The target, a cystatin domain-containing protein from the zebra mussel Dreissena polymorpha, presents a helix, strands and loops rich in acidic and polar side chains. Water already suits these groups, so a binder must compensate for the water it displaces.

Target sequence: MAAISCKILALTALVTMVQASSLSSFTLGGKEPMDSNDLEVDEIANFAANDIGSEYSVESVLKAQKQLVNGINYFLTIRISKSESIQARTCDVLVFNPPGTESYSLTSFSCY

Starting 77-residue minibinder: VIEYEDYMEDILEAAREFFQENFGPESANSELYARIMKTVARMAEYRYKRGENTPEGLEQAKRQVRLMIRRQARKAA

All structures and binding effects here are computed, not measured. Each design modifies the incumbent, the best design so far, and its substitutions carry forward only if it takes that place. Residues belong to the binder unless labelled as the target's.

## Design 1: Arg50Lys, Leu67Asn

Arg50, in helix 2, hydrogen-bonds to target Asn50 and salt-bridges target Asp51. Leu67, in helix 3, grazes the target's strand. Do these substitutions compromise recognition?

Result: No, predicted recognition is essentially unaffected, and the incumbent stays. Lys50, still positive, keeps both partners, while Asn67 hydrogen-bonds to target Ser57.

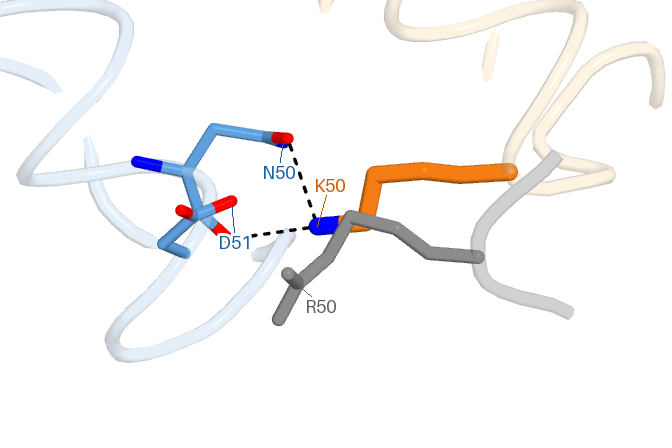
Arg50Lys, old side chain gray and new orange, with target Asn50 and Asp51 in blue. Throughout, dashed lines are the polar contacts of just the one model drawn; the description keeps to bonds found in a majority of the models.

## Design 2: Arg42Glu, Gln60Leu

Arg42 salt-bridges target Glu43 and Glu102; Gln60 hydrogen-bonds to target Glu55 and Ser57. How would these substitutions change engagement?

Result: Predicted engagement weakens greatly, with no reliable pose. Placing glutamate among acids probably causes repulsion, though leucine also cannot make glutamine's hydrogen bonds.

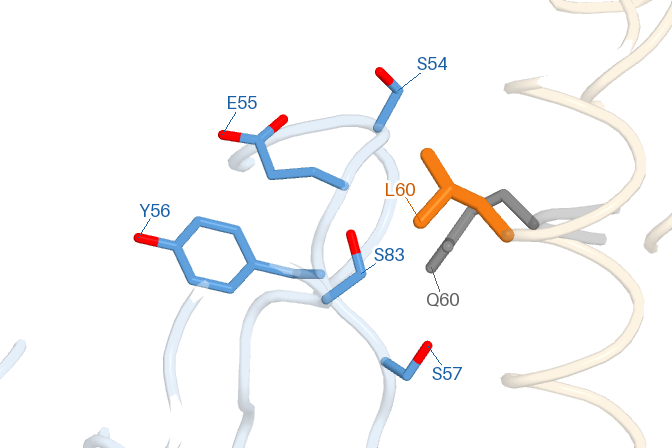
Gln60Leu beside target Glu55 and Ser57.

## Design 3: Leu67His, Arg71Met

Leu67 makes only glancing contact, while Arg71, one turn along, salt-bridges target Asp42 and hydrogen-bonds to target Val58's backbone. Does this variant show enhanced affinity?

Result: No, predicted affinity is greatly diminished, and the binder's placement is uncertain. Methionine cannot reproduce arginine's polar bonds, a plausible cause.

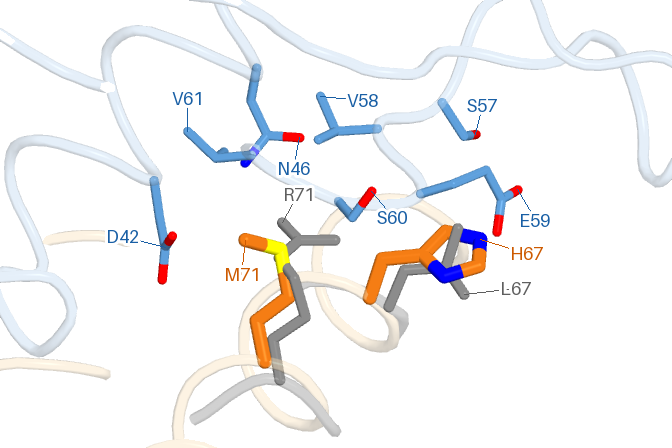
Arg71Met and Leu67His near target Asp42 and Val58.

## Design 4: Thr39Tyr, Gly57Ala

Thr39 rests against target Leu39 and Glu43; Gly57 has no lasting target contact. Does this variant bind more tightly than the incumbent?

Result: No, about as tightly, by prediction. Tyr39 hydrogen-bonds to target Asn46, but Met43 loses its contact there, perhaps an even trade.

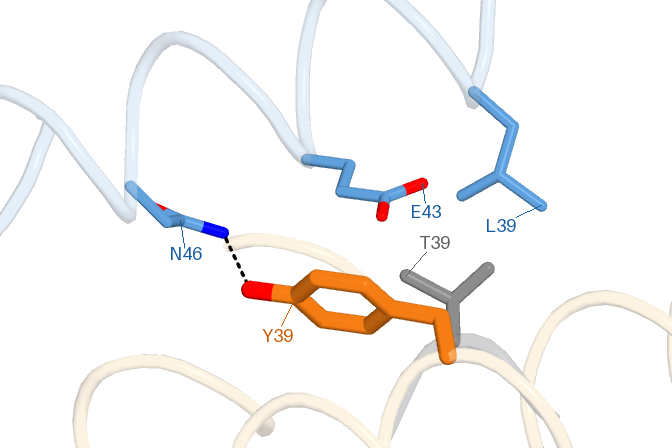
Thr39Tyr with target Leu39, Glu43 and Asn46.

## Design 5: Arg35Ile, Met43Ala

In helix 2, Arg35 salt-bridges target Asp38 and touches target Leu39, while Met43 lies against target Asn46. Do these substitutions compromise recognition?

Result: Yes, predicted recognition is severely compromised, and no dependable pose emerges. The lost charge, the lost bulk or both could be responsible.

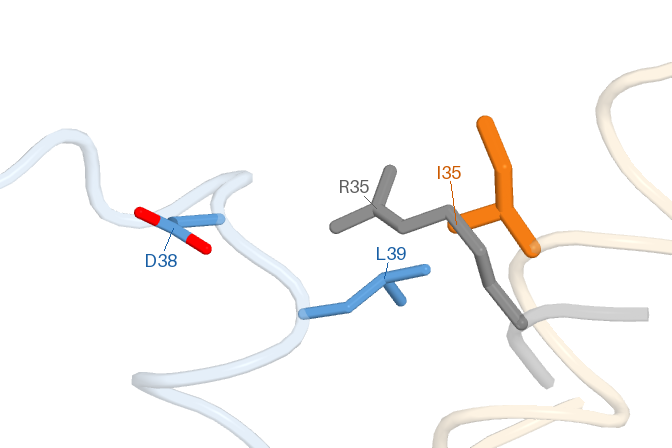
Arg35Ile beside target Asp38 and Leu39.

## Design 6: Glu17Arg, Tyr46Arg

Glu17, in helix 1, lacks steady target contact. Tyr46, in helix 2, leans on target Phe47 and hydrogen-bonds to target Asp51. How would two arginines change engagement?

Result: Predicted engagement strengthens greatly, making this the new incumbent. Arg46 salt-bridges target Glu43, hydrogen-bonds to target Glu102's backbone and meets target Tyr104, while Arg42 gives up its bonds to target Glu102. The contacts suggest Arg46 matters more, but Arg17 may add long-range attraction to this acidic surface.

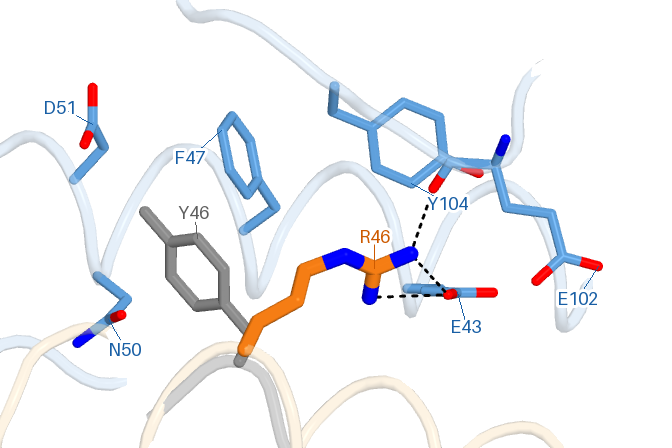
Tyr46Arg among target Glu43, Phe47, Glu102 and Tyr104.

## Design 7: Ile36Trp, Arg71Ile

Ile36 sits against target Leu39, and Arg71 links target Asp42 and Val58. Does this variant show enhanced affinity over the incumbent?

Result: No, computed affinity falls sharply, without a trustworthy pose. Tryptophan may crowd the interface, and isoleucine lacks arginine's charge and reach.

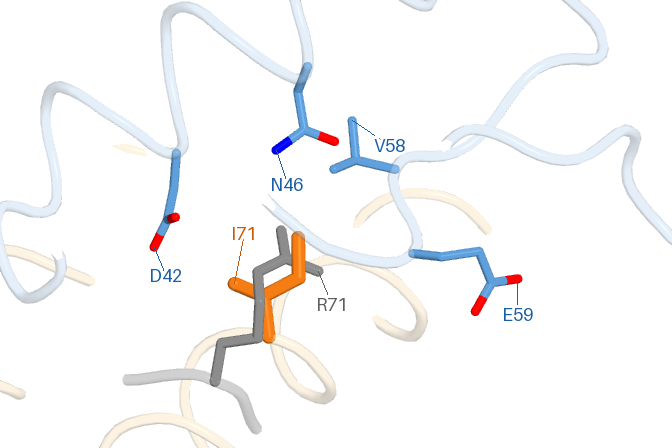
Arg71Ile near target Asp42 and Val58.

## Design 8: Arg50Gln, Gln64Lys

Arg50 holds target Asn50 and Asp51. Gln64, in helix 3, touches target Asn46 and Ser57 and hydrogen-bonds to target Tyr56's backbone. Does this variant bind more tightly?

Result: No, it is predicted to bind far less tightly, with its placement unresolved. Gln50 cannot form a salt bridge, and Lys64 may be costly to bury.

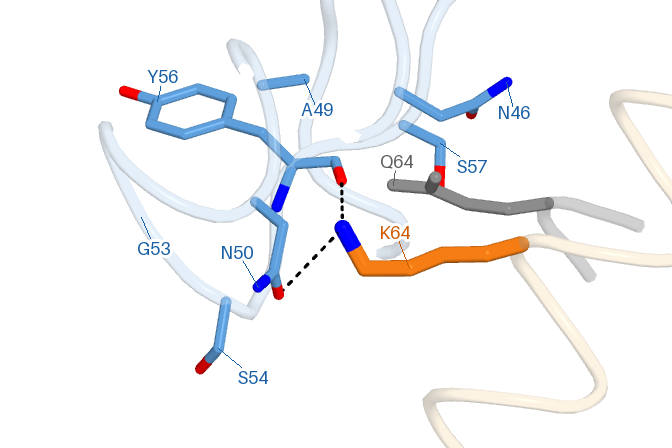
Gln64Lys with target Asn46, Tyr56 and Ser57.

## Design 9: Arg63Asn, Gln72His

Arg63 salt-bridges target Glu59 and hydrogen-bonds to target Ser57. Gln72 hydrogen-bonds to target Asp42 and target Asn37's backbone. Do these substitutions compromise recognition?

Result: Yes, modelled recognition suffers badly. Asn63 only brushes target Ser57, and His72 keeps the bond to target Asp42 but loses the backbone one. Helix 3 probably loosens at both places.

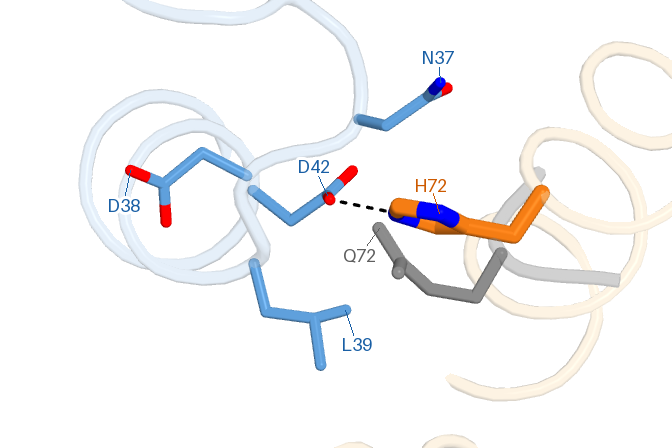
Gln72His beside target Asn37, Leu39 and Asp42.

## Design 10: Arg50Leu, Leu67Arg

Arg50 bonds with target Asn50 and Asp51; Leu67 skims target Ser57 and Val58. How would swapping these side chains change engagement?

Result: Engagement is predicted to weaken greatly. Arg67 hydrogen-bonds to target Ser81, but Leu50 hardly reaches target Asn50, and Gln60 loses its hydrogen bonds. Net charge is unchanged, suggesting that where a charge sits matters.

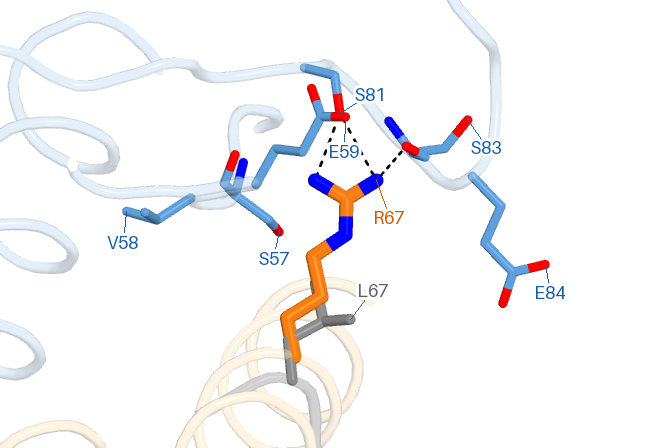
Leu67Arg near target Ser57, Glu59 and Ser81.

## Design 11: Arg47Tyr, Arg71Tyr

Arg47 lies along target Asn50, and Arg71 bridges target Asp42 and Val58. Does the double-tyrosine variant show enhanced affinity?

Result: No, expected affinity is much diminished, and no clear pose forms. Every design replacing Arg71 fares this way, which implicates it, although each carries a second substitution.

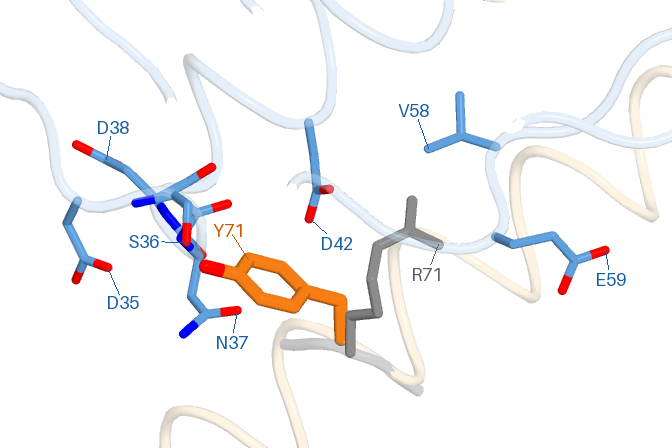
Arg71Tyr, overlaid on the earlier design's pose, near target Asp42 and Val58.

## Design 12: Thr39Tyr, Gln72Ala

Thr39 contacts target Leu39 and Glu43; Gln72 hydrogen-bonds to target Asn37 and Asp42. Does this variant bind more tightly?

Result: No, far less tightly in the prediction. The binder shifts: Tyr39 meets target Asn46 and Phe47, Ala72 has no steady partner, and Ile36 leaves target Leu39. Since Thr39Tyr is tolerated in design 4, losing Gln72 seems the likelier cause, though the backgrounds differ.

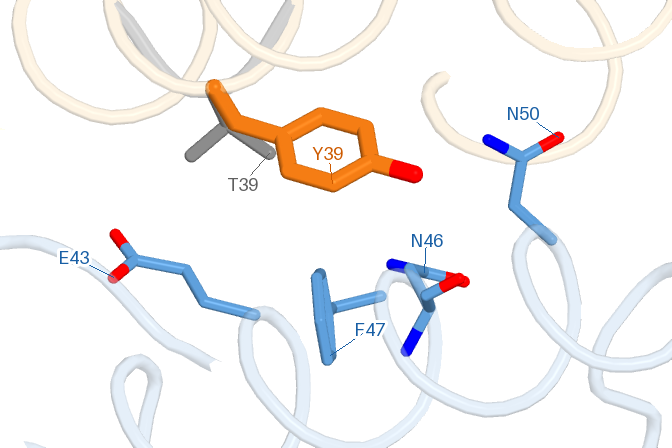
Thr39Tyr near target Asn46 and Phe47, with the old binder overlaid on the new pose.

## Design 13: Gln60Asn, Arg66Met

Gln60 hydrogen-bonds to target Glu55, Tyr56 and Ser57; Arg66 has no consistent target partner. Do these substitutions compromise recognition?

Result: No, predicted recognition is about the same. The shorter Asn60 merely rests on target Glu55, while Gln64 gains a hydrogen bond to target Asn46. Gln60's bonds appear dispensable.

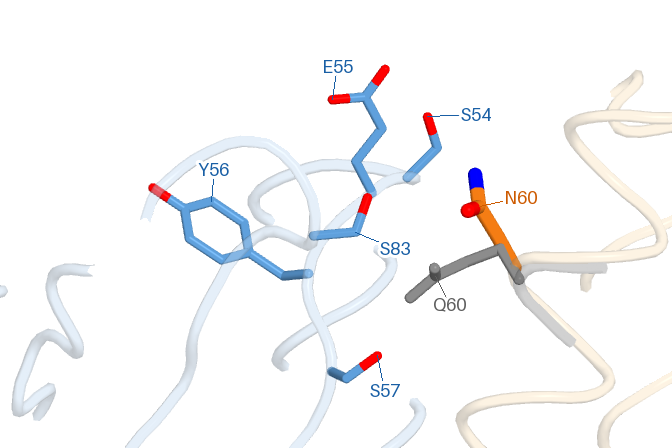
Gln60Asn beside target Glu55, Tyr56 and Ser57.

## Design 14: Arg50Lys, Glu52Gln

Arg50 pairs with target Asp51, and both it and the loop residue Glu52 hydrogen-bond to target Asn50. How would these substitutions change engagement?

Result: Predicted engagement strengthens, and this becomes the incumbent. Lys50 keeps the salt bridge, both residues still bond to target Asn50, and Gln52 adds contact with target Ser54. Gln64 also reaches target Val58, while Gln60 loses its hydrogen bonds. Design 1 shows no gain with Arg50Lys, so removing a negative charge near target acids may be what helps, though neither substitution is tested alone.

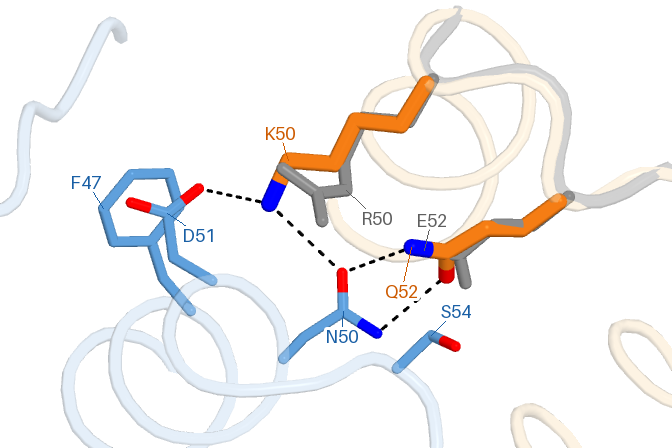
Arg50Lys and Glu52Gln with target Asn50, Asp51 and Ser54.

## Design 15: Arg35Ile, Gln64His

Arg35 now touches only target Leu39. Gln64 nestles against target Asn46, Ser57 and Val58, hydrogen-bonding to the valine's backbone. Does this variant show enhanced affinity?

Result: No, predicted affinity is diminished. Ile35 keeps its contact, but His64 trades the backbone bond for one to target Asn46, which Met43 stops touching. The rigid ring may fit less well.

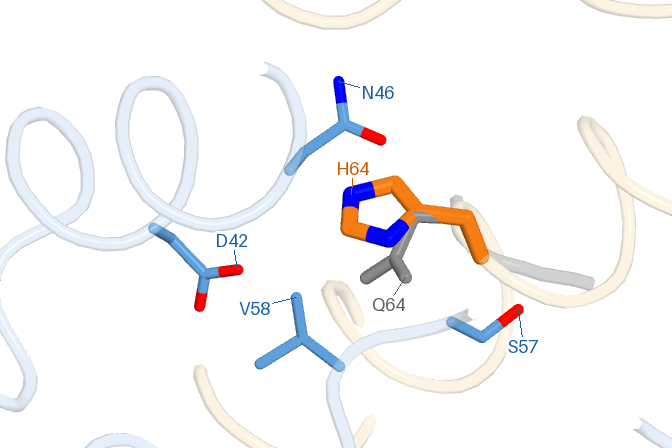
Gln64His among target Asn46, Ser57 and Val58.

## Design 16: Tyr33Lys, Gln60Asn

Tyr33, in helix 2, makes no stable target contact; Gln60 rests on target Glu55. Does this variant bind more tightly?

Result: No, modelled binding is about as tight. Asn60 hydrogen-bonds to target Ser54's backbone, and Arg63 exchanges its salt bridge for a bond to target Glu55's backbone. These changes may cancel.

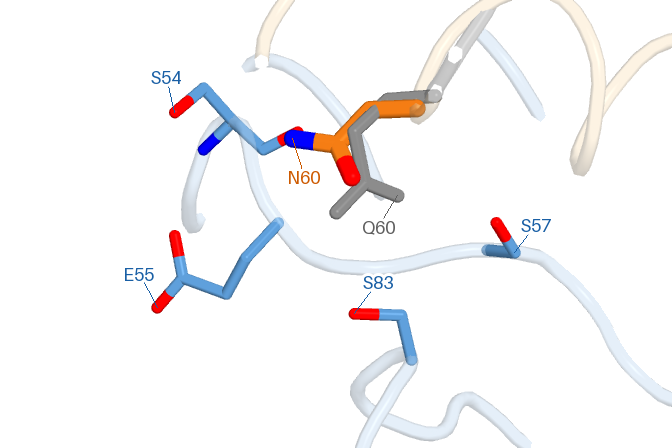
Gln60Asn near target Ser54 and Glu55.

## Design 17: Ser30Ala, Lys75Ala

Ser30, in a loop, has no regular target partner. Lys75, late in helix 3, salt-bridges target Asp35 and touches target Asn37. Do two alanines compromise recognition?

Result: No, computed recognition is largely unaffected, and the incumbent stays. Ala75 still touches target Asn37. Positions 75 and 63 lose their salt bridges, perhaps cheaply because water competes for them.

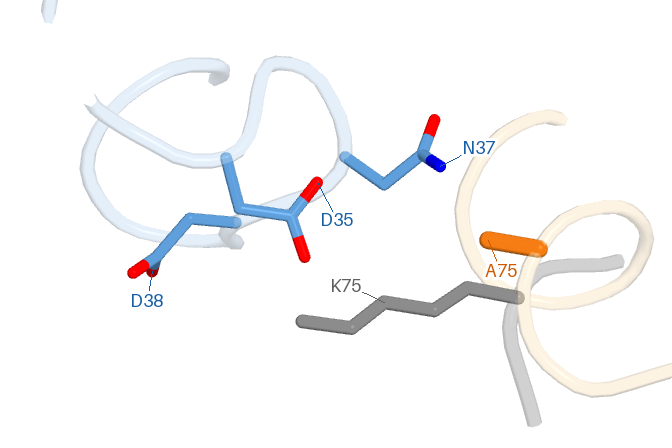
Lys75Ala beside target Asp35 and Asn37.

## What this target wants

Design 14 is the overall best. It carries Glu17Arg, Tyr46Arg, Arg50Lys and Glu52Gln, and is predicted to bind far better than the starting minibinder, with a confidently modelled interface.

Final sequence: VIEYEDYMEDILEAARRFFQENFGPESANSELYARIMKTVARMAERRYKKGQNTPEGLEQAKRQVRLMIRRQARKAA

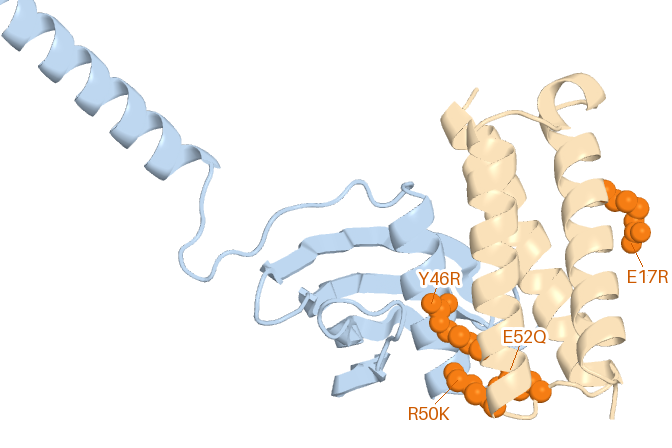
The final complex, target pale blue and binder pale orange, with side chains that differ from the start as orange spheres.

The predictions favor long, positive side chains placed against particular acids: Arg42 and Arg46 at target Glu43, lysine or arginine at position 50 for target Asp51, and Arg71 at target Asp42. They also favor flexible hydrogen-bonding groups, with Gln64 and Gln72 reaching the target's backbone, Arg63 meeting target Ser57, and neutral Gln52 beside target Asn50. Ile36 and Met68 supply nonpolar cover for target Leu39, and Met43 lies against target Asn46.

Positions 60 and 75 tolerate shorter side chains. The changes to avoid, in these predictions, are an acid at position 42, an uncharged residue at 50 or 71, and replacement of Gln64 or Gln72. Because every substitution comes paired with another, each single-position preference remains an inference.